A phenylalanine on a helix of the F0F1 ATP synthase subunit delta, from the Parcubacteria group, sat in the middle of the site covered by this 75-residue helical minibinder. Other aromatic rings lay close by, with charged side chains around them. Every structure and every change in binding described here was computed, and none was measured.

The target sequence: MKASWYAEALYAALSKRATESDFKKVFARFRKVVSSRGHDRLFPFVTRELEKIVAREKIKNEVVLVTADNKSISKWSHAYDHYEKDGIIPKGANRRDVVDESIVGGFQIRTRDTLIDGSYKKSLINLYRKITN

The starting binder: MSPLYRRTERAMNKLFRMLFRKLKEPDISSRQRRKAISLAFDLAYLLEQLQENPKDDRIARKALRRAKRLIKRVN

Predicted starting complex, target first:
Amino acid sequence: MKASWYAEALYAALSKRATESDFKKVFARFRKVVSSRGHDRLFPFVTRELEKIVAREKIKNEVVLVTADNKSISKWSHAYDHYEKDGIIPKGANRRDVVDESIVGGFQIRTRDTLIDGSYKKSLINLYRKITN
Amino acid sequence: MSPLYRRTERAMNKLFRMLFRKLKEPDISSRQRRKAISLAFDLAYLLEQLQENPKDDRIARKALRRAKRLIKRVN
Repeated sequence: MKASWYAEALYAALSKRATESDFKKVFARFRKVVSSRGHDRLFPFVTRELEKIVAREKIKNEVVLVTADNKSISKWSHAYDHYEKDGIIPKGANRRDVVDESIVGGFQIRTRDTLIDGSYKKSLINLYRKITN
Repeated sequence: MSPLYRRTERAMNKLFRMLFRKLKEPDISSRQRRKAISLAFDLAYLLEQLQENPKDDRIARKALRRAKRLIKRVN
């Protein structure tokens, strides 16, 4: 419990800082706070809890590019780059490429919160619905 | 403050740079990350001891020896 609270605080502090000097200051200040409360025994547990947070956040930042075949990965990588530049996909996201023939053609970009669907499957389903209504 | 203080502080700053770069590697393993974080905690302790005792050559020498050993381990 206490170790997880310390890990959450450390993660938040490190996430705000990108520089080398800030990194050193964050660790120095954090250690001082933990030691002033007599919680030095928790450092190994804080490290373990921080790993859980990092793993959780890595999954949240995973972005999957889905194509119908391997040959079209480079083609639809340009679509991925476009969405990244527009800020729809976060920069530095962990991109994974997946082949799923069931989309028929085109692409899908799947994030934790969003699906960008440029697949021929979507177009065919929409056409089918129009024809059968 | 002793001449050893500055040498020790430079070694510690080098180690913090190495740990920072290690933690930013996109393919870092969980084991490597745990090791780097644990070393960062150890280094923060040594830095605190050095800064609280700037004239104490014994503390600076111990910290320098430890920092040199740790630099070899960060890879």

That central residue was the target's Phe27, and the binder's second helix lay across it, while the first helix covered target Phe23 and its neighbours. Each trial was compared with the incumbent, the best design up to that point.

Trial 1 made the edit Ala44→Gln in the binder's second helix, where the alanine rested against target Phe27 and Arg31. The result was a predicted loss, and the variant could not be placed reliably on the target. Glutamine probably needed more room than a methyl group's niche offered.

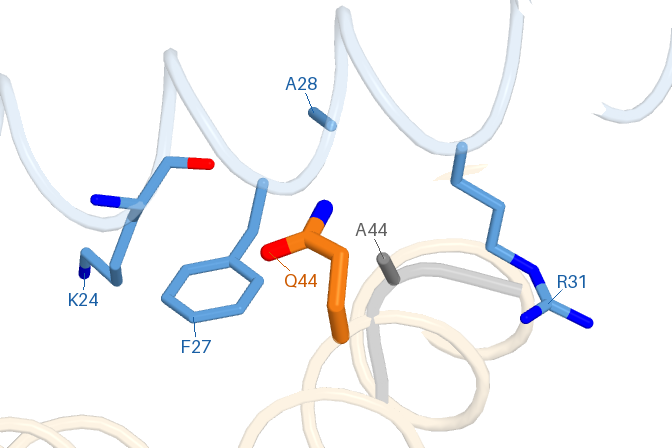
Ala44→Gln, with the old side chain in gray, the new one in orange, and target Lys24, Phe27, Ala28 and Arg31 in blue. Here and below, any dashes link polar atoms that lie close in one sampled model; a bond that most other predictions lack is treated as absent in the text.

In trial 2, Lys24→Val changed a residue of the binder's first helix that had no lasting contact with the target. It was predicted to be tolerated, but was not kept. Valine found no partner either, and shifts elsewhere, including a hydrogen bond from binder Ser30 to target Glu51, brought no net benefit.

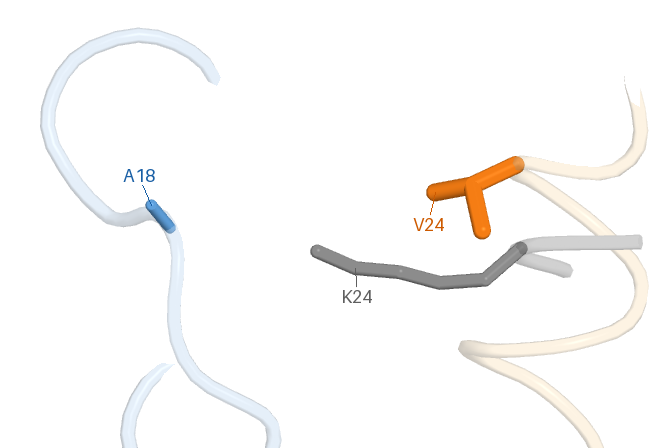
The binder's Lys24→Val, shown with target Ala18.

Trial 3 tried Ala44→Leu, replacing the methyl group beside target Phe27 and Arg31 with a branched hydrocarbon. This was a poorer predicted binder, with no dependable bound arrangement. Since leucine is nonpolar, size looked a likelier problem here than polarity.

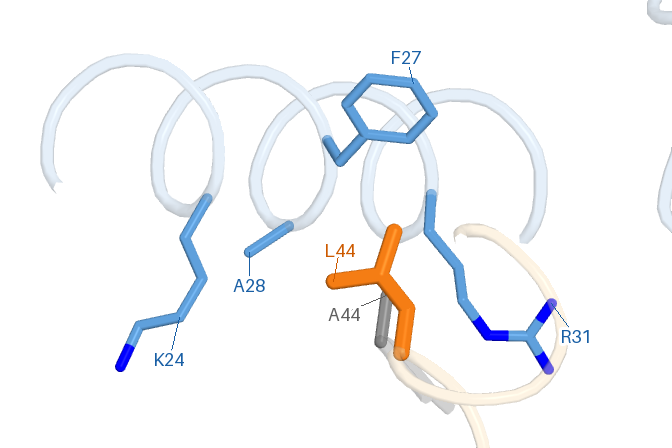
Ala44→Leu among target Lys24, Phe27, Ala28 and Arg31.

Ser30→Tyr, in trial 4, altered a second-helix serine that only grazed target Glu51. The edit was predicted to weaken binding, and the complex became uncertain. A bulky ring may have been hard to accommodate at this edge of the site.

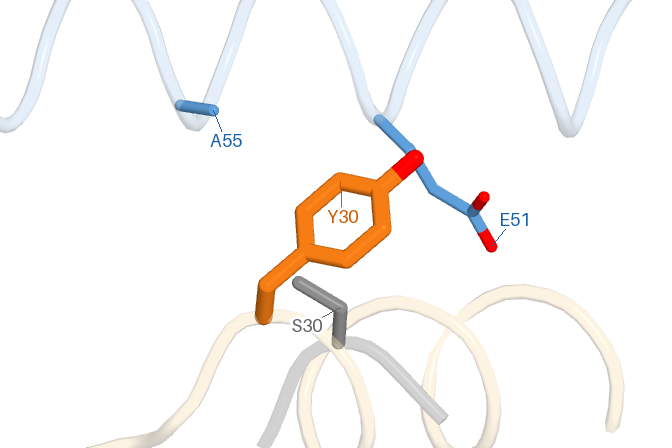
Ser30→Tyr beside target Glu51 and Ala55.

Trial 5 turned to the first helix with Phe16→Met, where the ring lay against target Phe23 and Lys24. A predicted loss followed, leaving no trustworthy contacts to inspect. Methionine is hydrophobic too, but its flexible chain was perhaps a poor substitute for a flat aromatic face.

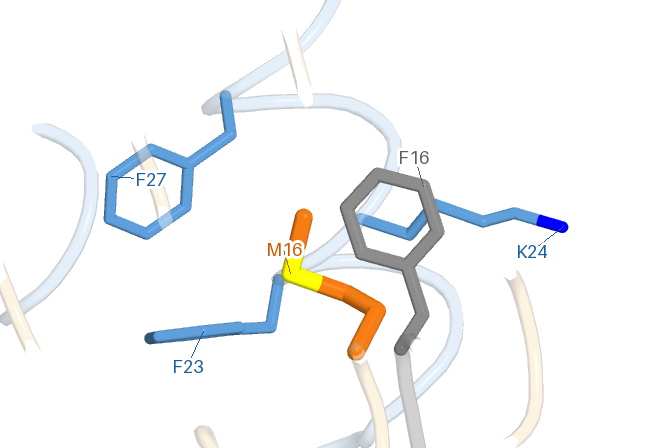
Phe16→Met with target Phe23, Lys24 and Phe27.

One turn along, trial 6 made Phe20→Lys at a ring that covered target Ala18, Thr19, Glu20 and Phe23. It was predicted to be damaging, and the binder had no clear placement. Lysine might in principle pair with Glu20, but that apparently could not replace the ring's packing.

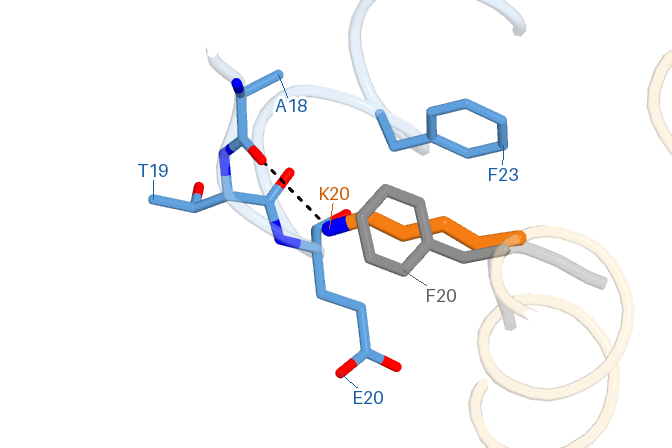
The binder's Phe20→Lys near target Ala18, Thr19, Glu20 and Phe23.

Trial 7 introduced Ala44→Trp at the position facing target Phe27 and Arg31. The variant was a poorer predicted binder and gave no convincing complex. Amide, aliphatic and aromatic replacements had all fallen behind alanine, suggesting that the helices approached too closely for a large side chain.

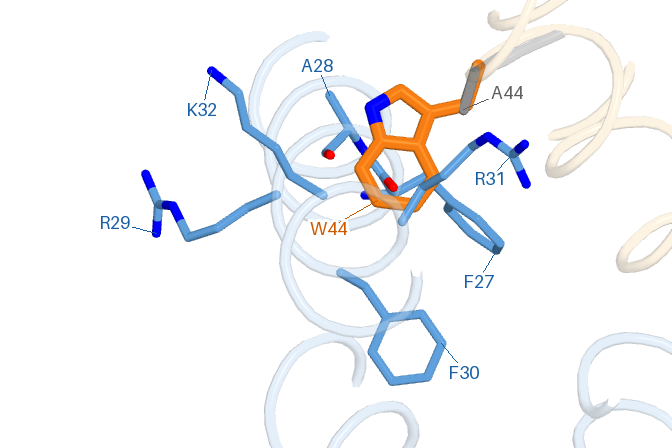
Ala44→Trp laid onto the earlier design's pose, with target residues Phe27 through Lys32.

In trial 8, Ile59→Lys changed a third-helix residue with no consistent hold on the target. It was predicted to weaken binding, and the bound position became unclear. Interface contacts did not explain this, though the isoleucine may have supported the binder's own fold.

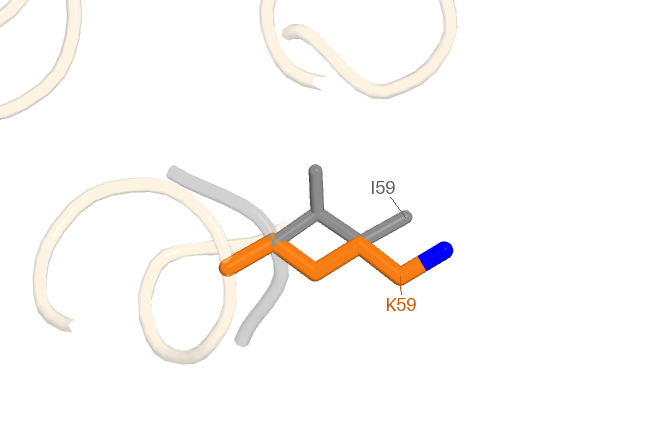
Ile59→Lys, with no target residue near enough to draw.

Trial 9 made Phe41→Met in the second helix, where the ring nestled among target Leu10, Phe27, Phe30 and Phe43. Predicted binding was about the same, so the starting design remained the incumbent. Methionine still reached Phe27 and Phe43 but lost Leu10 and Phe30, and binder Ile37 and Ala44 also shed some packing. Partial filling of this hydrophobic patch seemed sufficient.

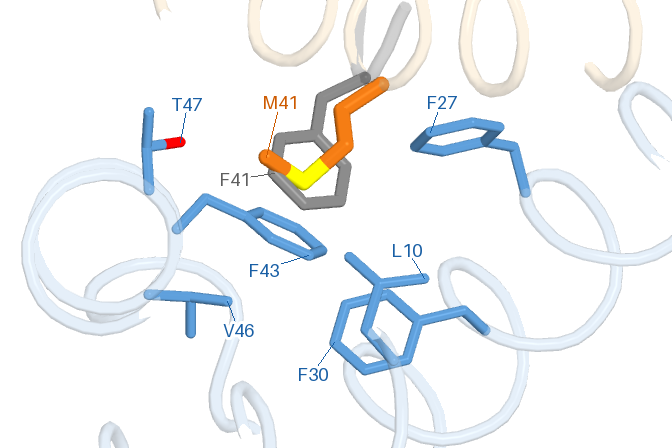
Phe41→Met amid target Leu10, Phe27, Phe30 and Phe43.

Arg7→Lys, in trial 10, exchanged positive side chains at a first-helix position without a regular target partner. The swap was predicted to be neutral and was not retained. Lysine stayed out of the interface, which probably explained the indifference, although binder Phe41 picked up a contact with target Val46.

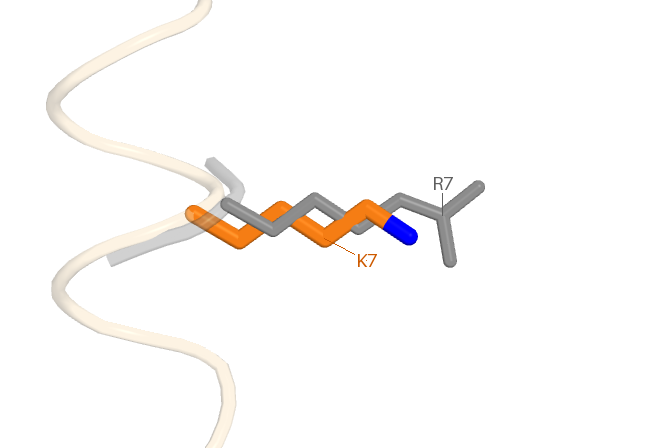
Arg7→Lys, with no target residue within drawing range.

Trial 11 made Arg33→Ile in the second helix. The arginine lay along target Glu51 and Val54 and formed a salt bridge with the glutamate. The edit produced a large predicted gain, and the variant became the incumbent. Isoleucine touched both residues and added Ala55. Nearby, binder Arg34 left target Thr47 and took over the salt bridge to Glu51, while target Lys58 gained a backbone hydrogen bond with binder Leu23 and packing from binder Ile28. A compact hydrophobic group likely suited the valine and alanine surface better, with a neighbour available to pair the charge.

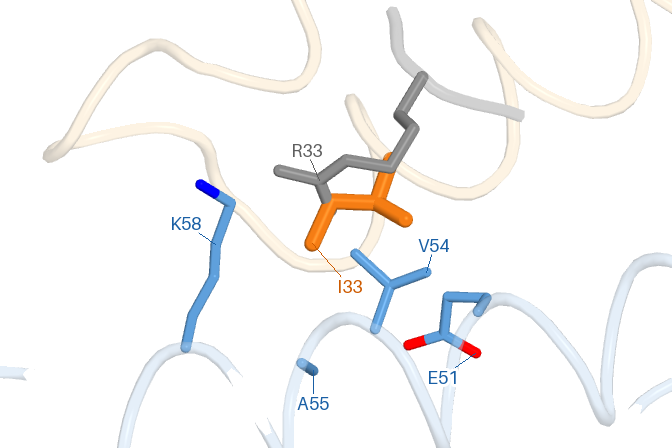
Arg33→Ile with target Glu51, Val54, Ala55 and Lys58.

On that background, trial 12 tried Phe16→Val at the ring touching target Phe23 and Lys24. The predicted loss was large, and no reliable complex emerged. Valine probably fell short of the surface the ring had covered, and its branching near the backbone is also unfavorable in helices.

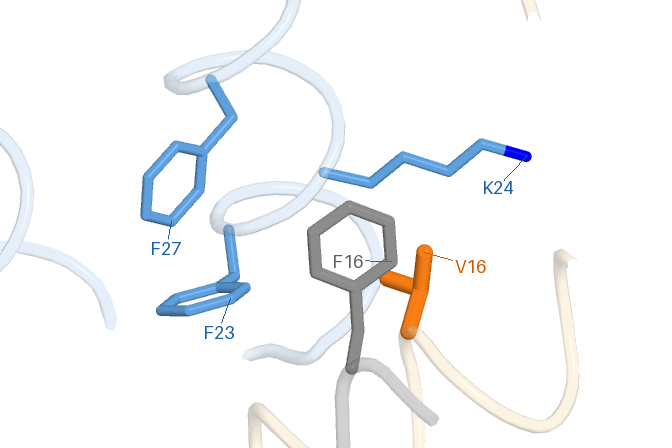
Phe16→Val opposite target Phe23, Lys24 and Phe27.

Trial 13 made Glu48→Asn in the second helix. In the incumbent, this glutamate formed a salt bridge with target Arg31 and leaned on Lys32. The edit was predicted to strengthen binding and was carried forward. Asparagine kept the Lys32 contact, settled against target Ala28 and hydrogen-bonded to its backbone, while binder Phe41 gained a backbone hydrogen bond with Arg31. The shorter, neutral amide may have allowed a snugger fit, worth more than a charge pair for which water competes.

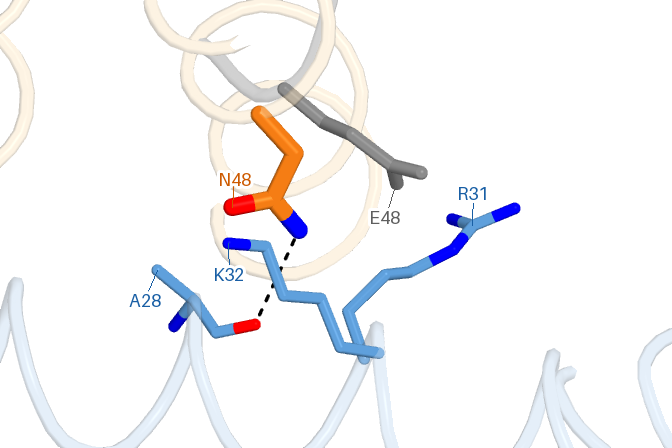
Glu48→Asn alongside target Ala28, Arg31 and Lys32.

In trial 14, Phe16→Tyr added a hydroxyl to the ring beside target Phe23 and Lys24. This was predicted to be tolerated, and the incumbent stood. Tyrosine held the same contacts. Set against methionine and valine, it suggested that the aromatic ring was what mattered.

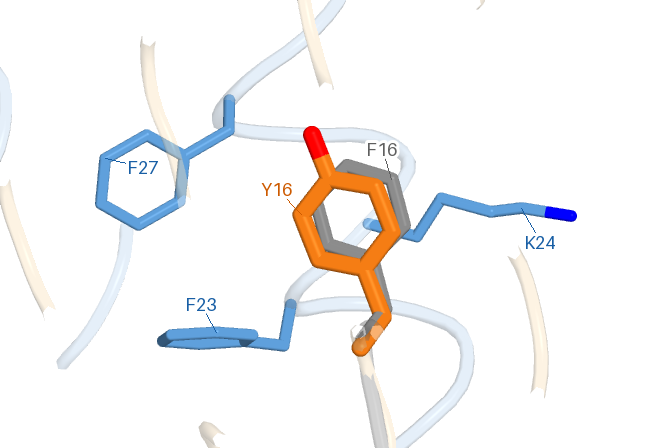
Phe16→Tyr next to target Phe23, Lys24 and Phe27.

Trial 15 made Lys62→Arg in the third helix, where the lysine had no persistent target contact. There was neither a predicted gain nor a loss, and lysine stayed. Arginine preserved the charge and did not engage the target either, so presumably little had changed.

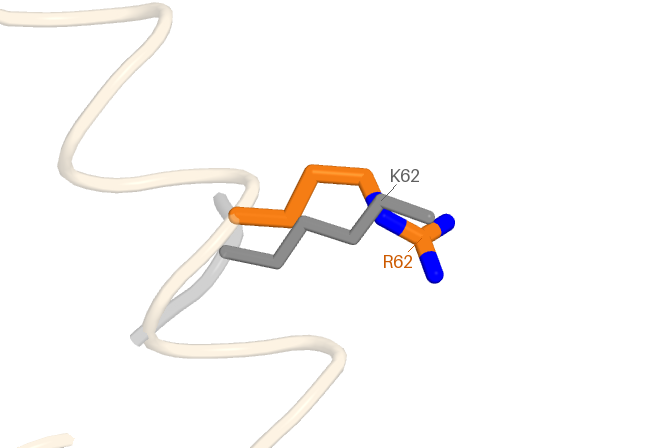
Lys62→Arg, with no target residue close enough to appear.

Phe20→His, in trial 16, replaced the ring spanning target Ala18, Thr19, Glu20 and Phe23. The variant was a comparable predicted binder and did not displace the incumbent. Histidine let go of the loop residues Ala18 and Thr19 but held Glu20 and Phe23. A flat ring may have supplied what lysine could not, although lysine was tested on an earlier incumbent.

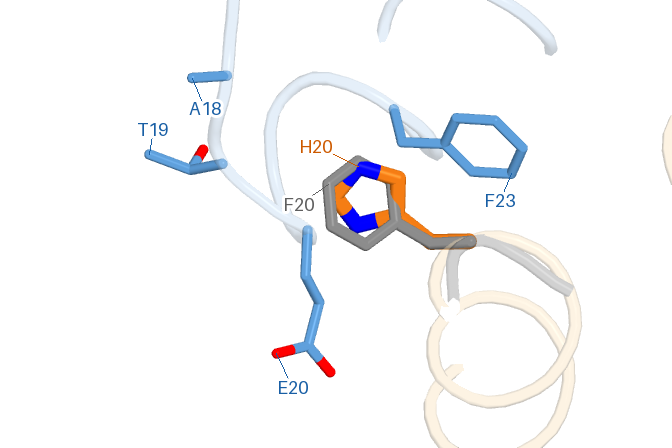
The binder's Phe20→His with target Ala18, Thr19, Glu20 and Phe23.

Trial 17 tried Ser30→Arg, where the serine now brushed target Glu51 and Ala55. Predicted binding was essentially unchanged, and the edit was left behind. Arginine formed a salt bridge with Glu51 and rested on Ala55, perhaps adding little because binder Arg34 already paired with that glutamate. Its flexibility may have let it fit where tyrosine had not, though the backgrounds differed here too.

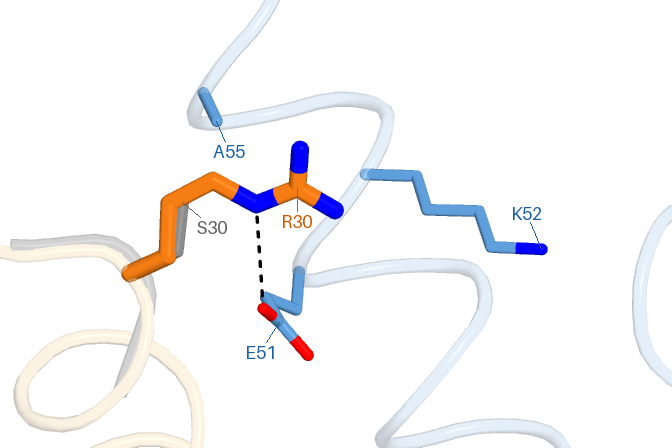
Ser30→Arg near target Glu51, Lys52 and Ala55.

The best design overall carried Arg33→Ile + Glu48→Asn. It was a far better predicted binder than the start, with a confidently modelled interface.

Its sequence: MSPLYRRTERAMNKLFRMLFRKLKEPDISSRQIRKAISLAFDLAYLLNQLQENPKDDRIARKALRRAKRLIKRVN

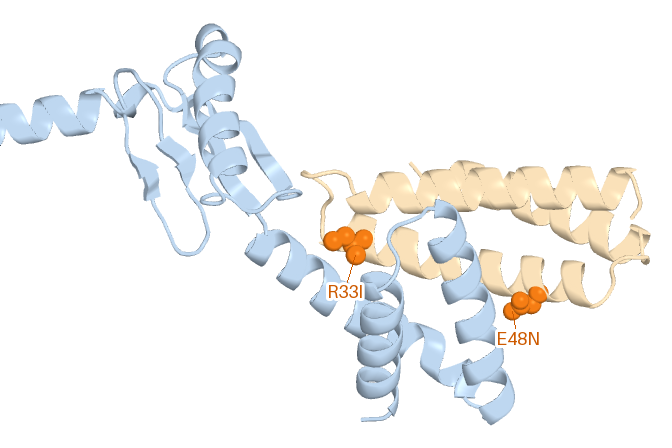
The whole final complex, with the target in pale blue, the binder in pale orange, and the side chains from Arg33→Ile + Glu48→Asn as orange spheres.

For this target, the predictions favored aromatic rings at binder positions 16 and 20, against target Phe23, with tyrosine acceptable at the first and histidine at the second. Along the second helix, they favored a small alanine at 44 over target Phe27, and accepted phenylalanine or methionine at 41 in the aromatic cluster. Binder Ile37 and Ala40 also lined this face but were never varied. The predicted gains came from a compact hydrophobic residue at 33, against target Val54 and Ala55, and a short amide at 48 that reached the target backbone.

The changes to avoid, by the same predictions, were added bulk at binder position 44, loss of the ring at 16 or 20, tyrosine at 30 and lysine at 59. Close fit appeared to count for more than charge pairing: both advantageous edits replaced a salt-bridging side chain, while an extra bridge to target Glu51 brought no predicted benefit.